Student: A leucine lies exposed on a helix of the target, with arginines nearby. The target is a DUF982 domain-containing protein from Antarcticirhabdus aurantiaca: MGHSRFKKPVRVAVGLQAPRNIETPLQAYSFLTEHAGDYQTLPHRLARQACLGAIEGGFDAETARAAFVGFARRAGILAPEVDDVVAARAMQSHSGQPLS

The starting minibinder, our first reference, is: HKKKKDKDLDEVILFFLEILDFFKEHPKDPEAIKNFLEDFEKIIKEDPDEDDEEVKELLDMLDDLRHDLGKNPKDVIEFYERRAERLVRRRRAR

This is the structural model for those sequences.
């Protein structure tokens, strides 16, 4: 098996794309690397470094998760968790009965 | 040049505060925290405008926190949260 997994997925949504679950430091690192040209910020670089360290086994995976969440929040791409999505859909969805 | 760098520094301080909240609520091996702070310092120092007084103040906080971490990091982290919050308040006052 690879190495660490996040105890809880991080959901991200880039633009109009469907949200993605990021479940491991490797997945987070791949995301950060894929989008390196779009974000040239300190949170992006810090999150990428932390995830790399977790992949290599020298850094705590939950701390890497927190750095990735912090990046995602500052970048405006952090999406609600699955449980939060279900709750928000029940409250905000048009099944929440806006009745126009 | 200060307008964009002021906004960028605010985002970095807010990111720092968010990470400190994580460390405070999920106590970790102090070595992992120190390693993250060291990377944080290195990345800030790569910014060409590191002569800014408030950037230096943030770097001092990171360095001091890294050296002050001990067996009970929650109290130490809380102290530096207050310092970072004071820095944000000063920036907002101008």
């Amino acid at each position: 098996m690879g190495h660490s997994r996040f105890k809880k997925p991080v959901r991200v949504a880039v633009g109009l794309q469907a949200p993605r679950n990021i479940e491991t430091p490797l997945q987070a690192y791949s995301f950060l690397t894929e989008h390196a040209g779009d974000y040239q910020t300190l949170p992006h670089r810090l999150a990428r470094q932390a995830c790399l360290g977790a992949i290599e086994g020298g850094f705590d995976a939950e701390t890497a998760r927190a750095a990735f969440v912090g990046f995602a929040r500052r970048a405006g791409i952090l999406a609600p968790e699955v449980d939060d999505v279900v709750a928000a859909r029940a409250m905000q969805s048009h099944s929440g009965q806006p009745l126009s | 040049h200060k307008k964009k760098k002021d906004k960028d520094l605010d985002e970095v301080i807010l990111f720092f505060l968010e990470i400190l909240d994580f460390f405070k609520e999920h106590p970790k091996d102090p070595e992992a925290i120190k390693n993250f702070l060291e990377d944080f310092e290195k990345i800030i120092k790569e910014d060409p405008d590191e002569d800014d007084e408030e950037v230096k103040e943030l770097l001092d906080m990171l360095d001091d926190l890294r050296h002050d971490l001990g067996k009970n990091p929650k109290d130490v982290i809380e102290f530096y949260e207050r310092r970072a919050e004071r820095l944000v308040r000063r920036r907002r006052a101008r």

How does it meet that leucine?

Tutor: The leucine is target L46, and binder F15, F36, F40 and I43 gather around it. Binder E11, E18 and E46 pair with target R74, R73 and R45, respectively. All structures and outcomes here are computed, not measured, and real binding may differ.

Student: On the binder's first helix, E11 forms a salt bridge with target R74 and L14 leans on it. I44, on the second helix, has no steady contact. Is this binder improved by the swaps E11L, L14Q and I44M?

Tutor: It appears not; predicted binding worsens, and no reliable pose emerges. Leucine cannot keep the salt bridge, which may matter, but the three swaps can't be separated.

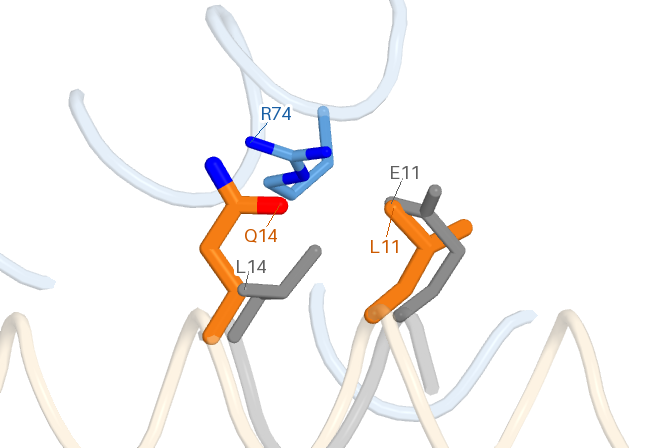
E11L and L14Q laid onto the reference pose near target R74, with old side chains gray, new ones orange and target residues blue. These views use one predicted model apiece and draw its polar contacts as dashes; only those that persist from model to model count as bonds in the text.

Student: Binder F15 rests on target P43, L46, A67, G70 and R74, while the loop's K28 grazes target D60, E62 and T63. Would F15N and K28R, with L14Q again, hurt the binder's grip?

Tutor: No, predicted binding holds about steady. Binder Q14 has no steady contact, and N15 and R28 only brush the target. The pose shifts, bringing binder K7 and D8 to target R74, and D8 to target P43 too. Those contacts may offset the missing ring.

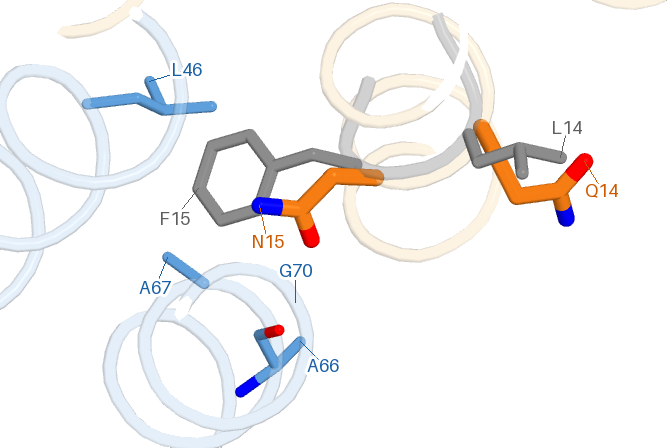
F15N and L14Q near target L46, A66, A67 and G70, with the old binder laid onto the new pose.

Student: Binder F22, on the first helix, covers target E62, T63 and A66. What happens to binding with F22I plus E11A, which removes the bridge to target R74?

Tutor: It is predicted to go down, with no dependable pose. Either the lost charge or a branched side chain replacing a flat ring could be responsible.

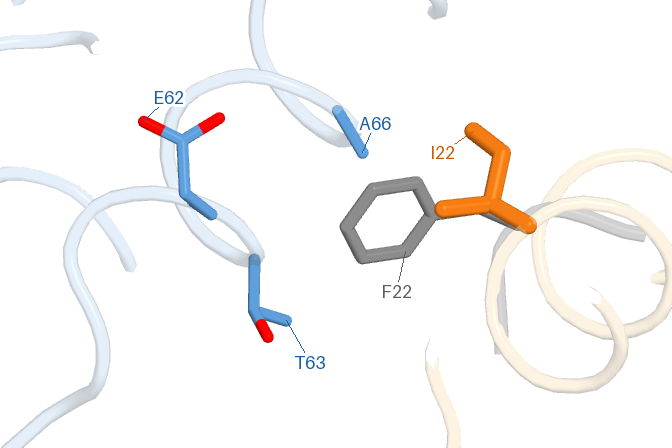
F22I laid onto the reference pose beside target E62, T63 and A66.

Student: On the second helix, binder F40 touches target L46, and I43 touches target R45 and L46. Is binding lost with F40V and I43N, plus L14E beside target R74?

Tutor: Yes, predicted binding declines, and the binder's placement is uncertain. Valine may be too short to cover target L46, though this trial isolates nothing.

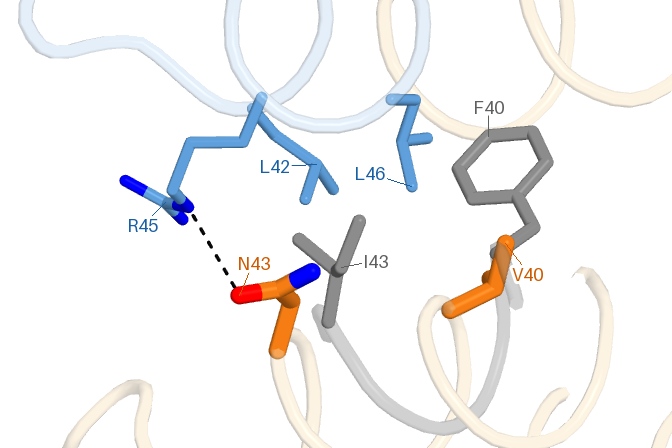
I43N and F40V near target L42, R45 and L46.

Student: Take that ring against target L46 alone. What's the effect of F40D?

Tutor: Negative, and strongly so in the prediction. No convincing pose remains. Aspartate puts a charge against a greasy leucine, where it would probably shed water without gaining a partner.

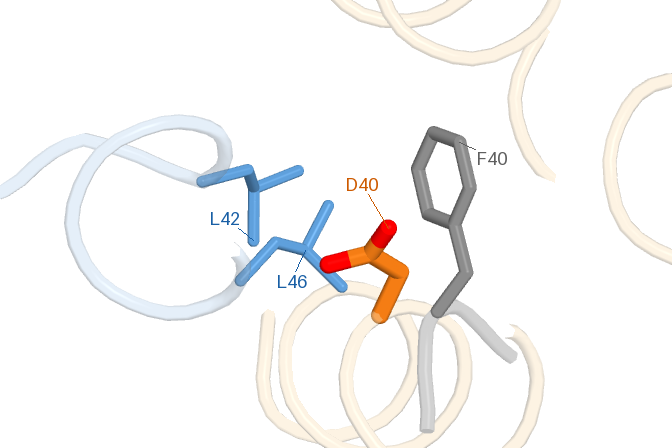
F40D laid onto the reference pose by target L42 and L46.

Student: Binder E46, late in the second helix, pairs with target R45. Is the binder improved by E46W together with F40K, over target L46?

Tutor: It appears not; predicted binding is far worse, without a trustworthy pose. Tryptophan gives up the salt bridge, and lysine brings a charge to the leucine. Either could contribute.

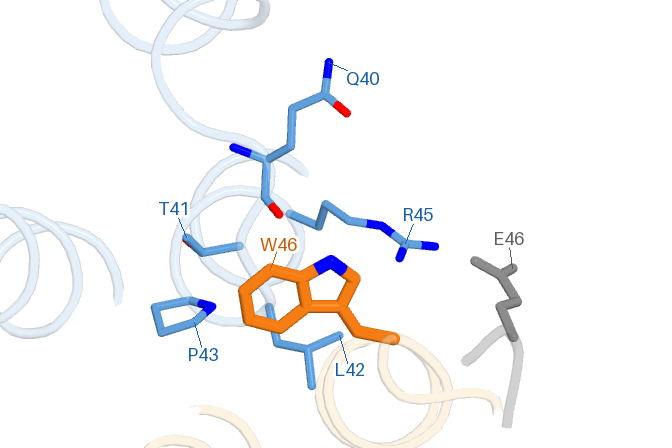
E46W laid onto the reference pose near target L42, P43 and R45.

Student: Would I43D alone, where the isoleucine lies against target R45 and L46, hurt the grip?

Tutor: Yes, it is predicted to weaken binding greatly, leaving no clear pose. The nearby arginine might seem a partner for aspartate, but burying a charge beside target L46 probably costs more than pairing could repay.

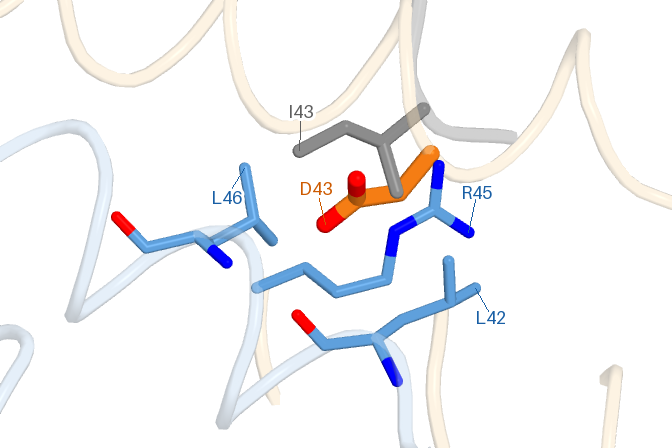
I43D laid onto the reference pose among target L42, R45 and L46.

Student: On the binder, E18 bridges to target R73, F22 covers target E62, T63 and A66, and I44 has no steady partner. What happens with E18Q, F22Y and I44Y?

Tutor: Predicted binding drops sharply, and the pose is unresolved. Glutamine lacks the charge that suits an arginine, and tyrosine may crowd binder position 22, but the blame can't be divided.

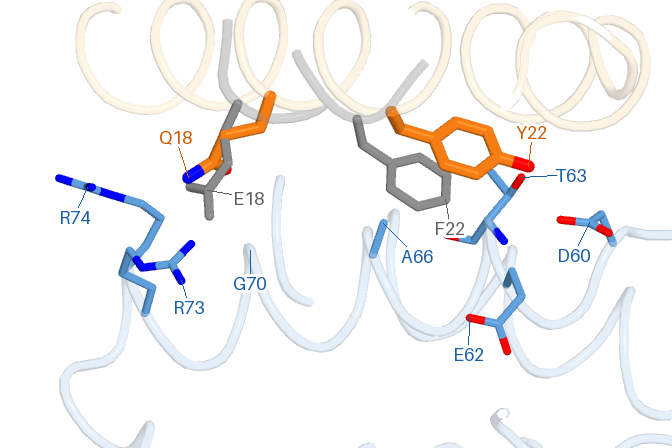
F22Y and E18Q laid onto the reference pose near target E62, T63, A66 and R73.

Student: Is binding lost with L14F, F40E and E46K? The old residues touch target R74, L46 and R45, respectively.

Tutor: Yes, it is expected to decline, again without a firm pose. Glutamate would place a charge by target L46, and lysine would face the like-charged target R45. Both are plausible causes.

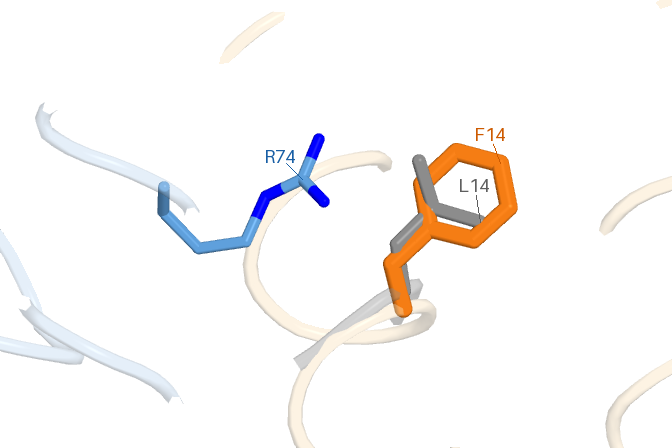
L14F laid onto the reference pose beside target R74.

Student: Binder D39, on the second helix, only skims target L46 and Q49, while I43 lies on target R45 and L46. What's the effect of D39E with I43Y?

Tutor: Negative, as modelled, with no secure pose. Tyrosine may be too bulky there, or the longer acid may push its charge toward the leucine.

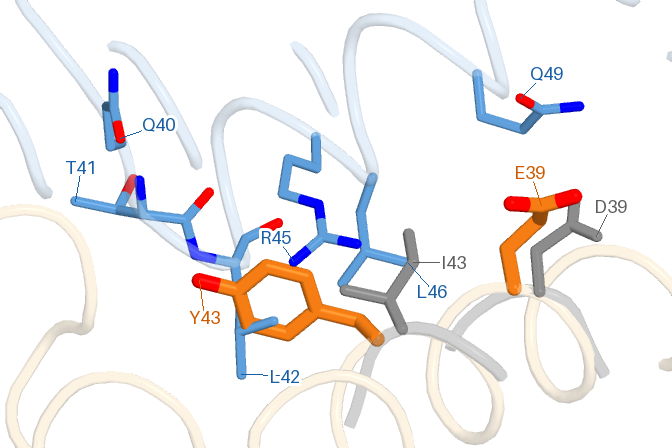
I43Y and D39E laid onto the reference pose near target L42, R45, L46 and Q49.

Student: Is the binder improved by F22H alone, at the ring over target E62, T63 and A66?

Tutor: It appears so; predicted binding rises, and this becomes the reference. Histidine keeps target E62 and A66, and binder I19 now reaches target A67. A smaller, polar ring may suit this acidic edge while staying flat, unlike isoleucine, and compact, unlike tyrosine.

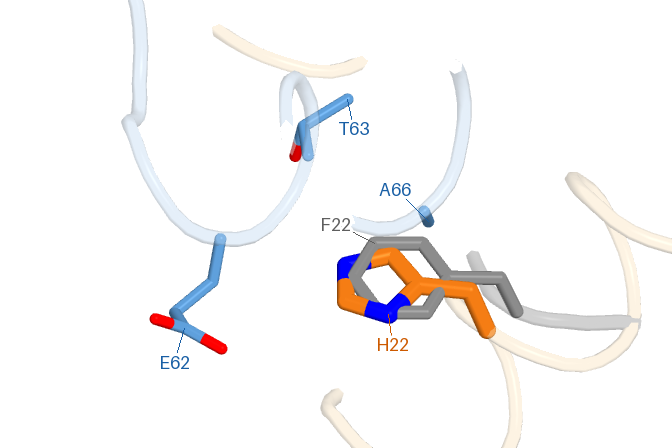
F22H beside target E62, T63 and A66.

Student: In this reference, binder E18 pairs with target R73 and R74, and D39 rests on target Q49. Would E18D with D39M hurt the grip?

Tutor: No, predicted binding improves greatly, and both swaps carry forward. Binder D18 keeps both salt bridges, M39 spreads over target L46, Q49 and F59, and V12 gains target P43. Trading an acid for a flexible, greasy chain plausibly completes the cover over the leucine, though neither swap appears alone.

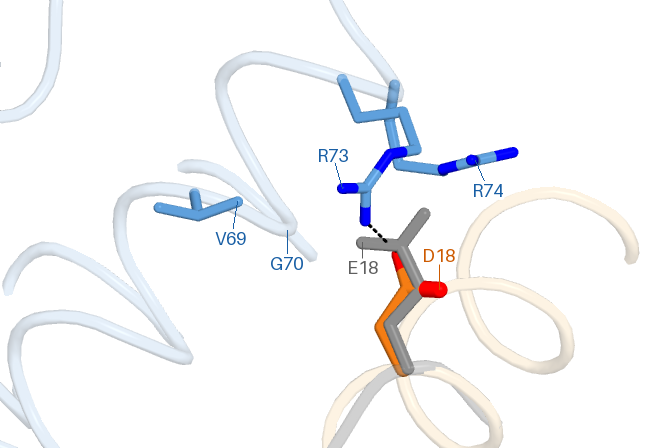
E18D near target G70, R73 and R74.

Student: Binder K28 now forms a salt bridge with target D60, and A32, on the second helix, has no steady contact. What happens with K28T and A32R?

Tutor: Predicted binding stays about level, so the reference stands. Binder T28 hardly reaches target D60, and R32 just grazes target G58, F59 and D60. The new positive charge may roughly replace the old.

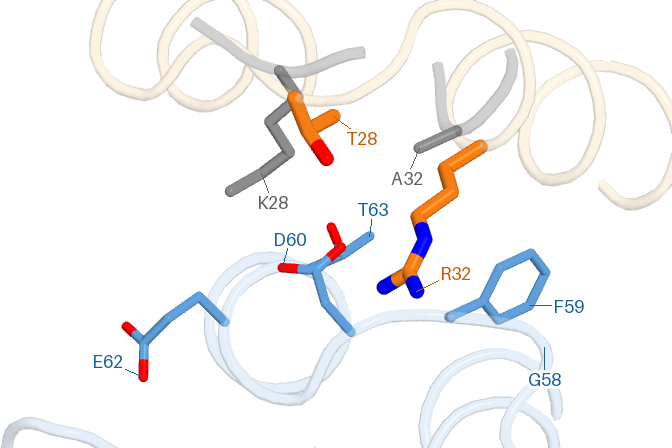
K28T and A32R near target G58, F59 and D60.

Student: Binder V12, on the first helix, touches target L42 and P43. Binder F40 touches target L46, and I43 touches target R45, L46 and Q49. Is binding lost with V12K, F40Y and I43T?

Tutor: Yes, predicted binding falls steeply. Binder K12 keeps only target L42, Y40 meets target L42 and L46, and T43 hydrogen-bonds to target Q49. Binder H22 loses target E62, and binder E46 loses its salt bridge. Other contacts form, so the contacts don't fully explain the drop. A charge and a hydroxyl beside the leucines may be costly.

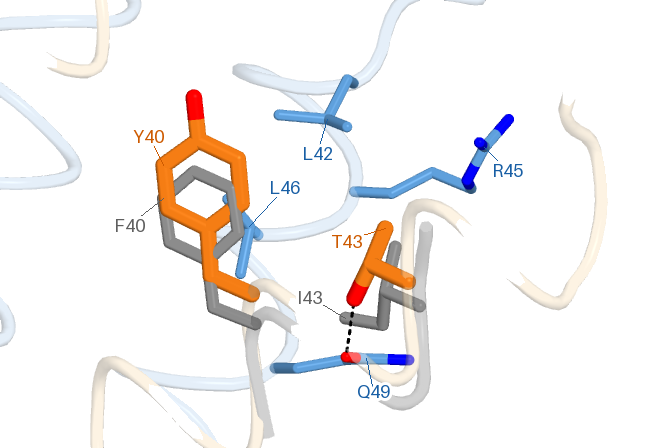
I43T and F40Y among target L42, R45, L46 and Q49.

Student: Binder L14 leans on target R74, K28 pairs with target D60, and M39 spans target L46, Q49 and F59. What's the effect of L14F, K28A and M39P?

Tutor: Negative, by prediction. Binder F14 still meets target R74, but A28 loses the salt bridge and P39 keeps only target Q49. Proline withdraws cover from the greasy patch and may also distort the helix.

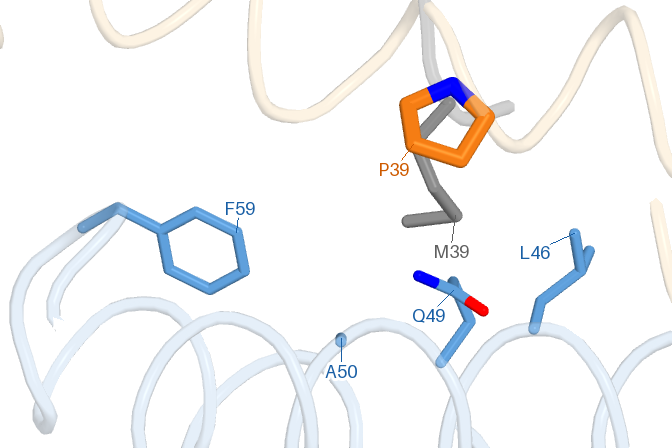
M39P near target L46, Q49, A50 and F59.

Student: Binder I19, on the first helix, sits on target A66 and A67. Binder A32 has no steady partner, and I43 lies on target R45, L46 and Q49. Is the binder improved by I19M, A32R and I43N?

Tutor: It appears so; predicted binding strengthens, and all three are kept. Binder M19 holds both alanines. Binder R32 hydrogen-bonds to target T63 and takes over the bridge to target D60 from K28. Binder N43 nestles against target L42 and L46 while hydrogen-bonding to target R45 and Q49, and binder D47 also pairs with target R45.

A neutral amide may fit this partly polar spot where charged aspartate doesn't. Still, I43N also appears in a losing trial and A32R in a level one, so context seems to matter and no single swap earns the credit.

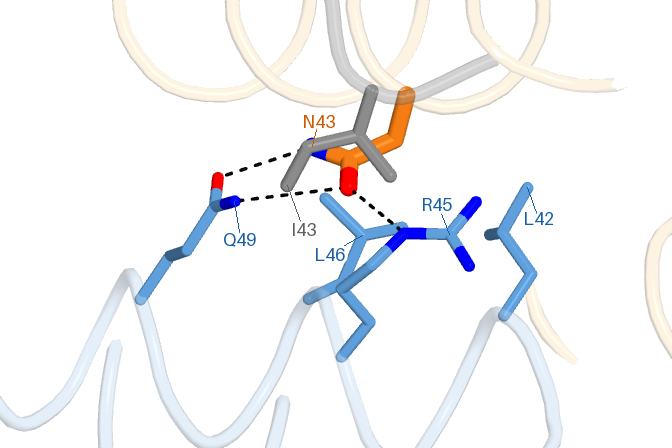
I43N among target L42, R45, L46 and Q49.

Student: Which design is best overall?

Tutor: This last one, with a confidently modelled interface and far better predicted binding than the start. It carries E18D, I19M, F22H, A32R, D39M and I43N: HKKKKDKDLDEVILFFLDMLDHFKEHPKDPERIKNFLEMFEKNIKEDPDEDDEEVKELLDMLDDLRHDLGKNPKDVIEFYERRAERLVRRRRAR

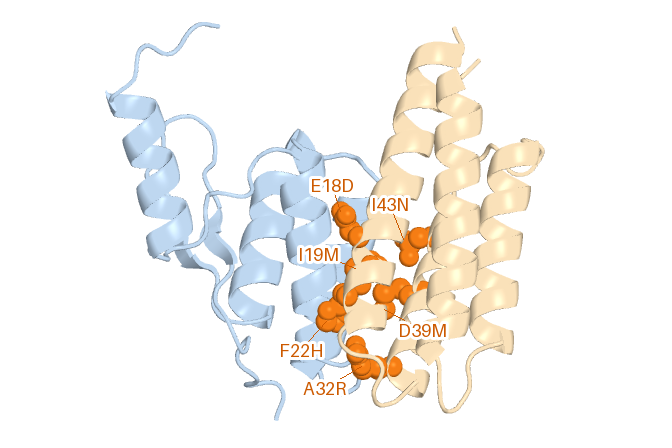
The whole final complex, target pale blue and binder pale orange, with side chains that differ from the start as orange spheres.

Student: What does this target want from a binder?

Tutor: The predictions favor greasy cover over target L42, L46 and F59, supplied by binder F40 and M39, with F36 alongside. Binder F15 also lies across the center, although a shifted pose manages without it.

Around that core, they favor acids at binder positions 11 and 18 for target R73 and R74, acids at 46 and 47 for target R45, and a positive side chain at 28 or 32 for target D60. Histidine suits binder position 22, and asparagine can suit 43 when it finds hydrogen bonds.

They most clearly disfavor aspartate at binder position 40 or 43. On weaker evidence from combined swaps, avoid other replacements for F40, proline at 39, and removing the acids that face the target's arginines.